# Nanobody mutations against bacterial 8-oxo-dGTP diphosphatase

Target, a bacterial 8-oxo-dGTP diphosphatase: MIDVAAGVIIHNGKILIARRKVPGFSDEMWEFPGGKIRTGETPEQCLVREIREELDMEVEVIGFIGESIYKYPNRTIRLLAYVVRWLDGEPRLKDHSAVSWVSPDALDKYEFAPADVPIVRLIVESTNILSPKKANN

Starting nanobody, numbered sequentially along the chain: QVQLVESGGGLVRTGGSLRLSCAASGSNSNLVLVKWYRQAPGLQREWIATILFEGLEKYASSVEGRFTGSRENEETVYLYLNNLEPEDTAVYYCEVPAPPSSGSYWGQGTQVTVSS

Predicted structure:
């Protein structure tokens, strides 16, 4: 089982999603930014490192929101999802072909990597963009 | 290990107000996704609100406009219950996801009783 950390970066009521480049292959799926947790690394440390490396963003991990277990033919992925606050920097495309800031209700319009789908579902089912009282923080 | 404690329940008359709190303690006790539920006697537990960090909130239609969540700090979330009706009588619970398991932490509940 491979442990992966995923960051749900929230800014102005929208969530950052990224489409990963796959060298030599044109099928690209959307994901929450993140990566494999290294030996001796916490999920929070992993997210700060991966998001800095992949997107040039400085972030603060706020807390855990869910997990997903997905079985590929050759391995099992355990994705640990965290809410992440954007502190500094501007998103740059290094390992990704695109990024997008998406309202929670629009997330289901995107084709996500299988391991990310349960997190997308959690967010969509847990948030209601039609609530008129939640426009500000 | 996170421990959740709901408080703020009580007895009020129709039209009254209460403030419930969901307070967390223990390691890694930051509250970023809190769900509120209620259960009246003999009924199934009903989801009523979700409070996600940075102002993303969702409410069940039965309470929208009357109940409002807020975040006091990283360890405490409030649910303001306004314009209460007898149908709001229930035990109110908060739920928080439990890493790295698929489970959740739940509080023991706080009783809200609304008299006519």
């Amino acid at each position: 089982m491979i442990d992966v950390a995923a960051g749900v970066i929230i800014h102005n009521g929208k969530i950052l999603i990224a489409r990963r480049k796959v060298p030599g292959f044109s099928d690209e799926m959307w994901e929450f930014p993140g990566g494999k947790i290294r030996t001796g690394e916490t999920p929070e440390q992993c997210l700060v490192r991966e998001i800095r490396e992949e997107l040039d963003m400085e972030v603060e991990v706020i807390g855990f929101i869910g997990e997903s277990i997905y079985k590929y033919p050759n391995r099992t992925i355990r994705l640990l999802a965290y809410v992440v606050r954007w502190l500094d920097g501007e998103p740059r495309l290094k390992d990704h072909s695109a990024v997008s800031w998406v309202s929670p209700d629009a997330l289901d319009k995107y084709e996500f990597a299988p391991a990310d789908v349960p997190i997308v579902r959690l967010i969509v089912e847990s948030t209601n963009i039609l609530s008129p009282k939640k426009a500000n923080n | 290990q996170v421990q959740l404690v709901e408080s703020g329940g009580g007895l009020v008359r129709t039209g009254g107000s209460l403030r419930l709190s969901c307070a967390a303690s223990g390691s890694n006790s930051n509250l970023v996704l809190v769900k509120w539920y209620r259960q009246a006697p003999g009924l199934q537990r009903e989801w009523i609100a979700t409070i996600l960090f940075e102002g993303l909130e969702k409410y069940a239609s039965s309470v929208e406009g009357r109940f409002t969540g807020s975040r006091e700090n990283e360890e405490t979330v409030y649910l303001y219950l306004n314009n209460l009706e007898p149908e709001d009588t229930a035990v109110y619970y908060c739920e928080v996801p439990a890493p790295p398991s698929s489970g959740s932490y739940w509080g023991q509940g706080t009783q809200v009783t609304v008299s006519s």

All structures and binding outcomes here are computed predictions, not measurements.

## 1. Candidate L33M, F53L, P97I

If you make L33M, F53L and P97I in the starting nanobody, predicted binding goes down. The mutations put a flexible methionine in CDR1, remove an aromatic ring from CDR2 and relax a proline constraint in CDR3. Neither sequence settles into a reliable pose, so contacts cannot explain the decline. The starting nanobody remains the parent sequence.

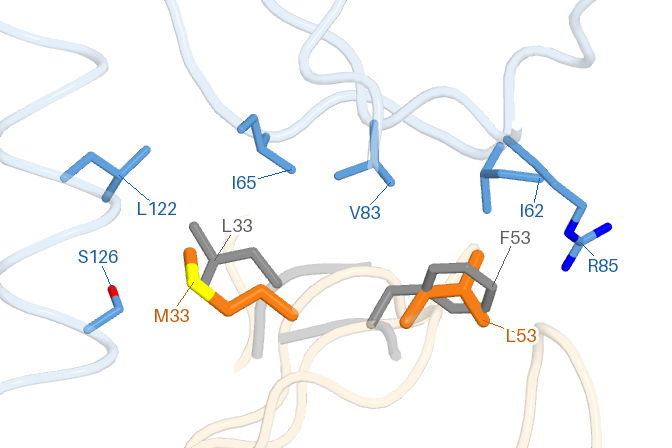
Binder mutations F53L and L33M (old side chains gray, new ones orange), with target residues including I62, I65, V83 and S126 in blue. These views use one predicted model apiece and draw its polar contacts as dashes; a bond that most other predictions lack is treated as absent in the text.

## 2. Candidate L56W, K58I, P99M

The combination of L56W, K58I and P99M is predicted to bind more loosely than the parent sequence. CDR2 gains a bulky ring and loses a positive charge, while CDR3 loses a proline. The placement on the target stays uncertain, and no single mutation can be blamed. All three are dropped.

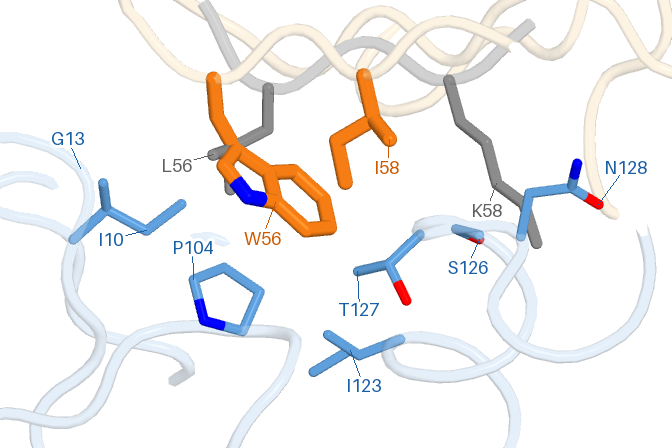
Binder mutations L56W and K58I, with target residues including I10, P104, I123 and S126.

## 3. Candidate L52N, A98S

With L52N in CDR2 and A98S in CDR3, modelled binding comes out weaker than for the parent sequence. Both replace a nonpolar side chain with a polar one, but there is still no trustworthy pose from which to read a cause. Neither is kept.

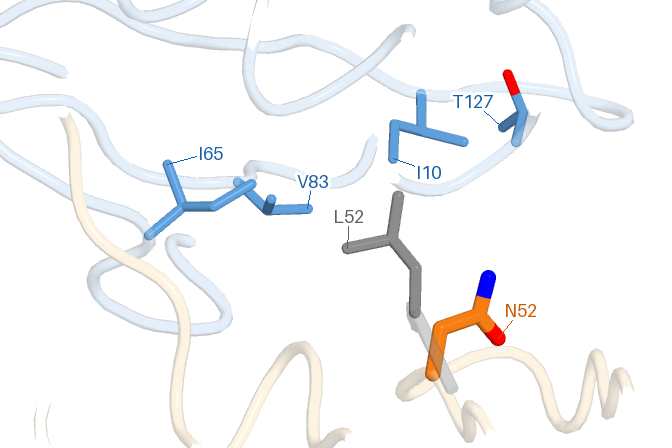
Binder mutation L52N, with target I10, I65, V83 and T127.

## 4. Candidate L33M, F53P, A98G

For L33M, F53P and A98G together, the predicted change in binding is a large increase. A well-defined pose now appears. The binder's M33 lies against target I65 and S126, and its P53 rests on target I62 and V83, so nonpolar side chains meet a largely hydrophobic surface.

G98 has no consistent contact with the target, so any contribution probably comes through the shape of CDR3. The credit belongs to the set, especially as L33M was also part of candidate 1. This becomes the parent sequence.

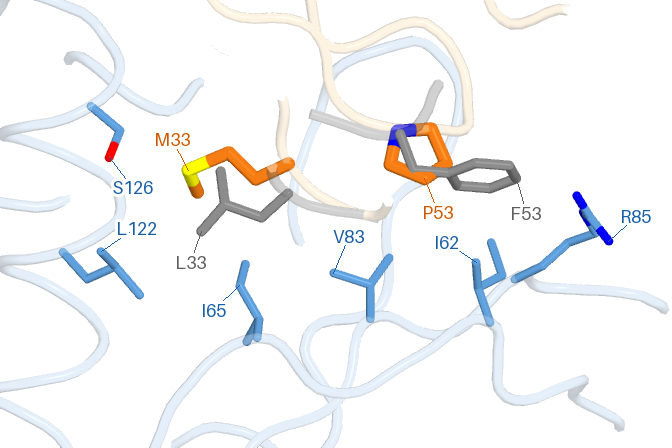
Binder mutations F53P and L33M, with target residues including I62, I65, V83 and S126.

## 5. Candidate L56Y

If you make L56Y in CDR2, predicted binding goes up sharply. The leucine sat against target I10, G13, I15 and P104. Tyrosine keeps the contacts with I10, I15 and P104 and adds a hydrogen bond to the backbone of target I123. A ring with a polar tip plausibly suits a hydrophobic patch bordered by accessible backbone.

The pose also shifts. Binder M33, K35 and T50 give up their contacts with target S126, which binder W47 now meets. Binder V32 reaches target I65, and binder K35 hydrogen-bonds to the backbone of target L122. L56Y is carried forward.

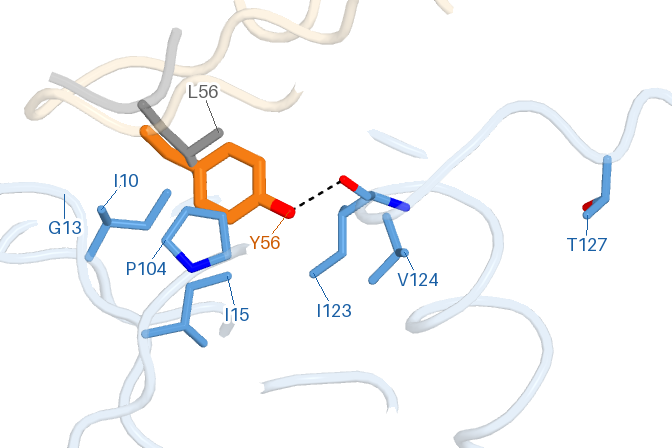
Binder mutation L56Y, with target residues including I10, I15, P104 and I123.

## 6. Candidate T50K, G55S, E95H

The set T50K, G55S and E95H is expected to bind far more loosely than the parent sequence. In CDR2, T50 only grazed target I123, whereas K50 forms a salt bridge with target D105 and hydrogen bonds to the backbone of I123 and V124. S55 trades glycine's faint contact with target G13 for packing on N12. Position 95 in CDR3 has no lasting contact before or after.

The binder moves, however, separating its V32 from target I65, its L52 from I123 and its Y56 from I10. The new contacts may not repay this lost hydrophobic packing, though the mutations cannot be judged individually. The set is discarded.

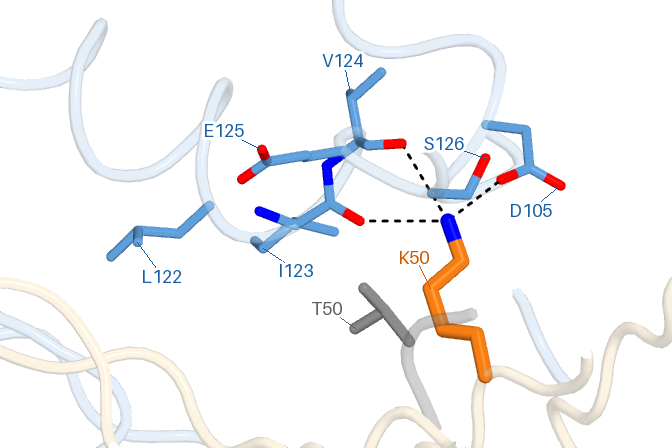
Binder mutation T50K, with target residues including D105, I123 and V124.

## 7. Candidate S101T

With S101T in CDR3, predicted binding comes out much weaker than for the parent sequence. The serine hydrogen-bonded to target R78 and, through its backbone, to target E67. Threonine also has a hydroxyl, yet holds no stable contact.

In the shifted pose, binder P97 leaves target I65, binder P100 leaves F64, and binder Y56 loses its bond to I123. The extra methyl group may prevent the loop from seating against this polar site. Serine stays.

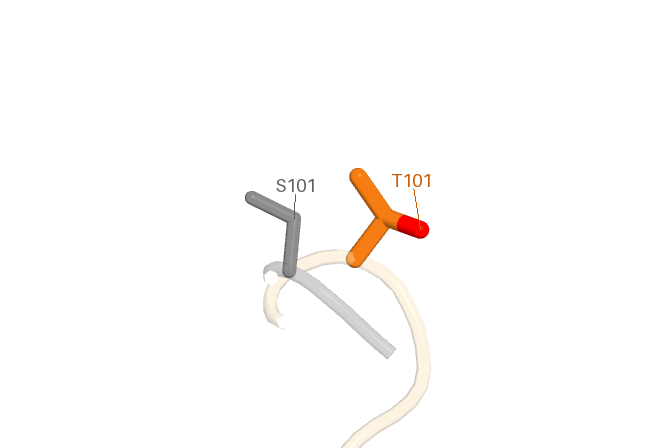
Binder mutation S101T, with the old binder laid onto the new pose and no target residue close enough to draw.

## 8. Candidate P53Y

For P53Y in CDR2, the prediction is essentially no change in binding. Tyrosine covers target I62 and V83, as proline did. Binder N30 and V32 gain contacts with target I62, and binder Y37 with I129. Meanwhile, binder L52 loses target I123, and binder E54 loses I10 and I62. The exchanges seem to cancel, and the parent sequence keeps its proline.

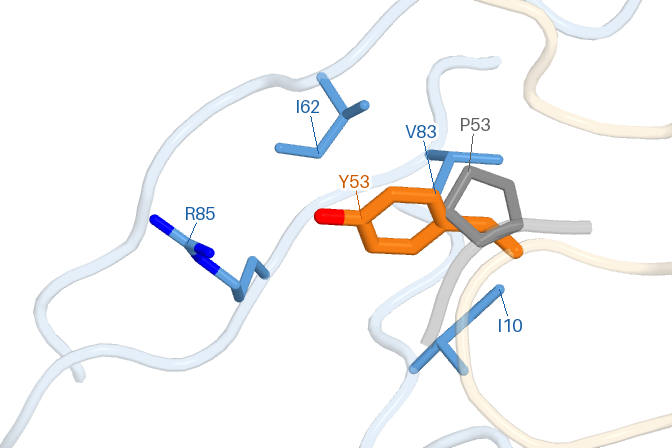
Binder mutation P53Y, with target I10, I62, V83 and R85.

## 9. Candidate T50V

If you make T50V, predicted binding goes down. Valine is about the size of threonine but lacks the hydroxyl, and it brushes target S126 and T127 instead of I123.

As the pose moves, binder M33 slides from target L122 to S126, binder V32 loses I65, and binder K35 loses its bond to the L122 backbone. Position 50 may therefore help position the binder despite making little contact itself. Threonine is retained.

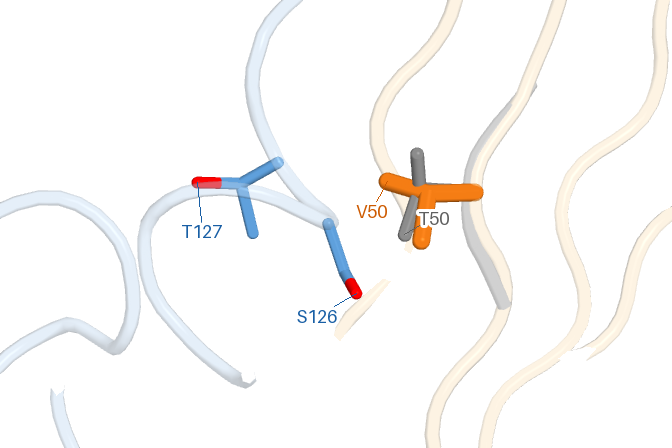
Binder mutation T50V, with the old binder laid onto the new pose beside target S126 and T127.

## 10. Candidate L52V

L52V is predicted to bind much more loosely than the parent sequence. Leucine reached target I10 and I123, while the shorter valine only skims I10. The binder shifts, and its P53 comes away from target I62 and V83. Being hydrophobic is apparently not enough here, and the side chain probably needs leucine's reach. The mutation is dropped.

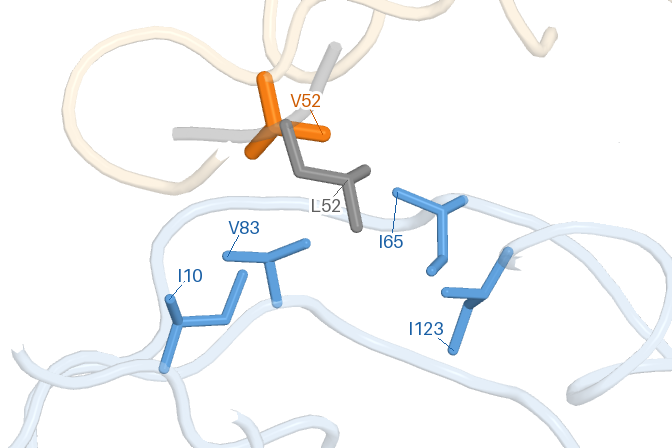
Binder mutation L52V, with target I10, I65, V83 and I123.

## 11. Candidate S29F, P53Y

With S29F and P53Y, computed binding comes out stronger than for the parent sequence. Y53 keeps proline's contacts with target I62 and V83, and now also lies against target R85 and hydrogen-bonds to it. In the adjusted pose, binder N30 and V32 engage target I62, while binder L52 and E54 shed the same contacts as in candidate 8.

Since P53Y alone was neutral, S29F appears to make the difference when tyrosine is present. Yet neither serine nor phenylalanine at this CDR1 position holds a contact with the target, so its effect is presumably indirect. Both mutations join the parent sequence.

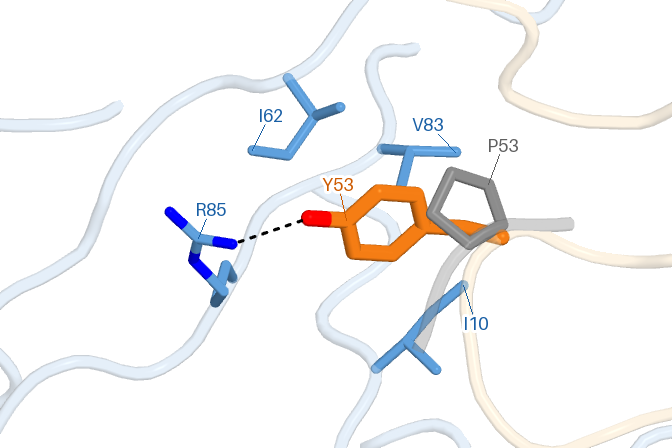
Binder mutation P53Y, with target I10, I62, V83 and R85.

## 12. Candidate G98D

For G98D in CDR3, the predicted change in binding is a large decrease. Glycine made only slight contact with target F64. Aspartate finds a hydrogen bond to N136, near the target's C-terminus, but the binder is displaced. Its N30 loses packing on target I62, its V32 leaves I65, and its K35 trades the L122 bond for contact with S126. The loop may need glycine's small size or backbone freedom, and glycine is kept.

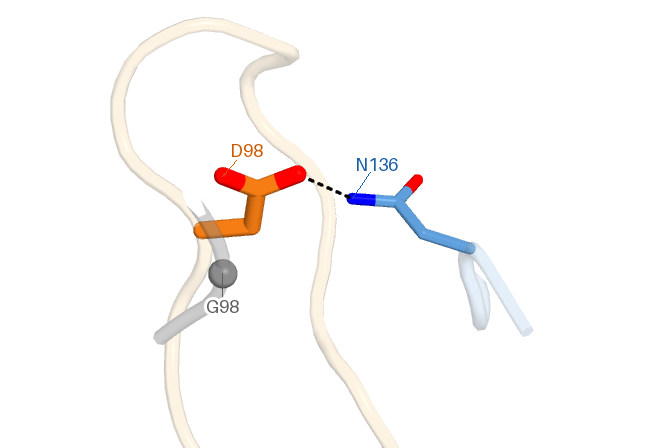
Binder mutation G98D, with the old binder laid onto the new pose beside target N136.

## 13. Candidate V32F, Y53F, K58T

If you make V32F, Y53F and K58T, predicted binding falls steeply. The model can no longer place the binder with confidence. In the parent sequence, V32 nestles among target I62, G63, I65 and V83, Y53 hydrogen-bonds to R85, and K58 lightly touches D105, V124 and S126.

Phenylalanine might overfill the space at 32, and at 53 it lacks tyrosine's hydroxyl. These possibilities cannot be separated from the loss of lysine at 58. None of the three is kept.

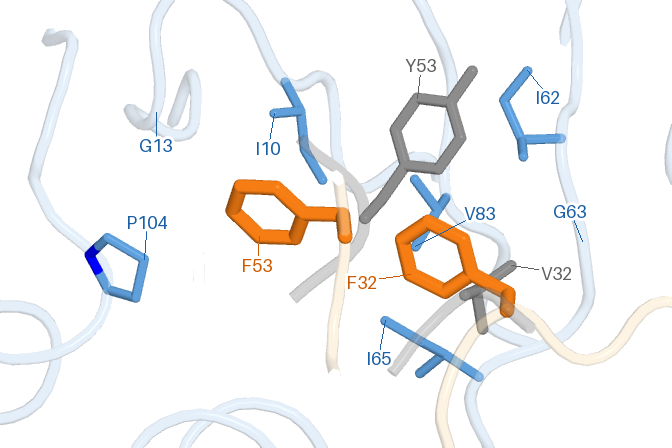
Binder mutations V32F and Y53F, with target residues including I62, G63, I65 and V83.

## 14. Candidate P99I

P99I in CDR3 is expected to bind far more loosely than the parent sequence. Isoleucine packs against target F64, which proline hardly reached, but the pose changes much as it did with G98D. Binder M33 and K35 move onto target S126, K35 loses its bond to target L122, and binder Y37 exchanges target I129 for P132. Proline's hold on the loop shape may be worth more than the added packing, so it stays.

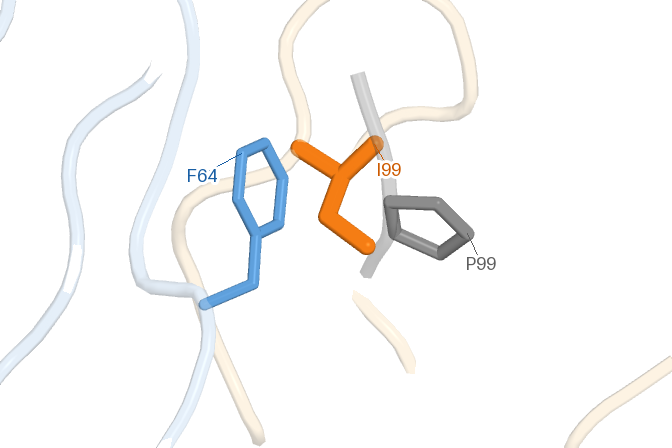
Binder mutation P99I, with the old binder laid onto the new pose beside target F64.

## 15. Candidate E54T

With E54T in CDR2, predicted binding comes out far weaker than for the parent sequence. The pose becomes unreliable. E54 hydrogen-bonded to target G13 backbone to backbone, which threonine could in principle also do, so the contacts do not explain the loss. A β-branched side chain may disfavor the required loop conformation. Glutamate is retained.

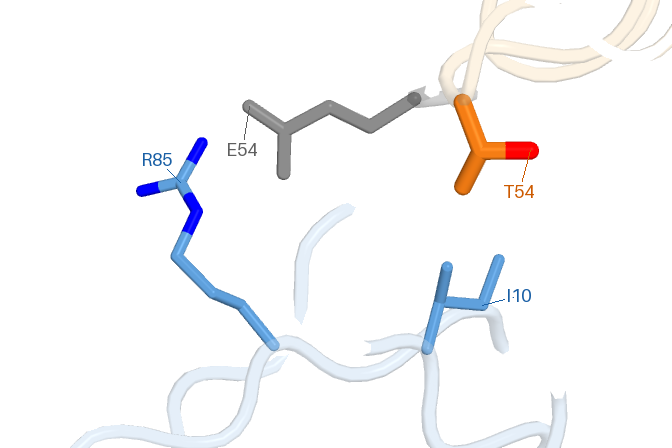
Binder mutation E54T, with target I10 and R85.

## The resulting design and what the target asks of it

Candidate 11 is the best overall. It carries S29F, L33M, F53Y, L56Y and A98G relative to the start, and is predicted to bind far better, with a confidently modelled interface.

Final sequence: QVQLVESGGGLVRTGGSLRLSCAASGSNFNLVMVKWYRQAPGLQREWIATILYEGYEKYASSVEGRFTGSRENEETVYLYLNNLEPEDTAVYYCEVPGPPSSGSYWGQGTQVTVSS

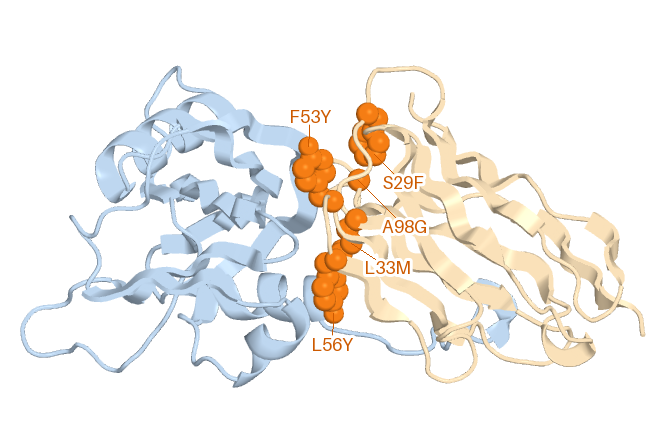
The whole final complex, with the target pale blue, the binder pale orange and side chains that differ from the start as orange spheres.

The predictions favor well-fitted nonpolar side chains over the target's hydrophobic strands. In the binder, that means compact V32 against target I62, I65 and V83, flexible M33 against I65 and L122, and full-length L52 against I10.

At the edges, they favor residues that can hydrogen-bond. Binder Y53, paired with F29, packs and bonds at target R85, while binder Y56 now lies on target P104 and bonds to D105. Binder N30 bonds to the backbone of target I62, and binder K35 to that of L122 and E125. The framework adds a salt bridge from E74 to target R85, and its Y37, Q44 to W47 and W106 line the target's S126 to L130 stretch.

In CDR3, the models prefer G98, P99 and unbranched S101, which appear to seat P97 on target I65, P100 on F64 and L80, and the serine at E67 and R78. They disfavor shortening L52, replacing T50 with valine or E54 with threonine, and gaining a local contact at the expense of the wider pose. Even binder residues with little side-chain contact can carry a large predicted cost when changed.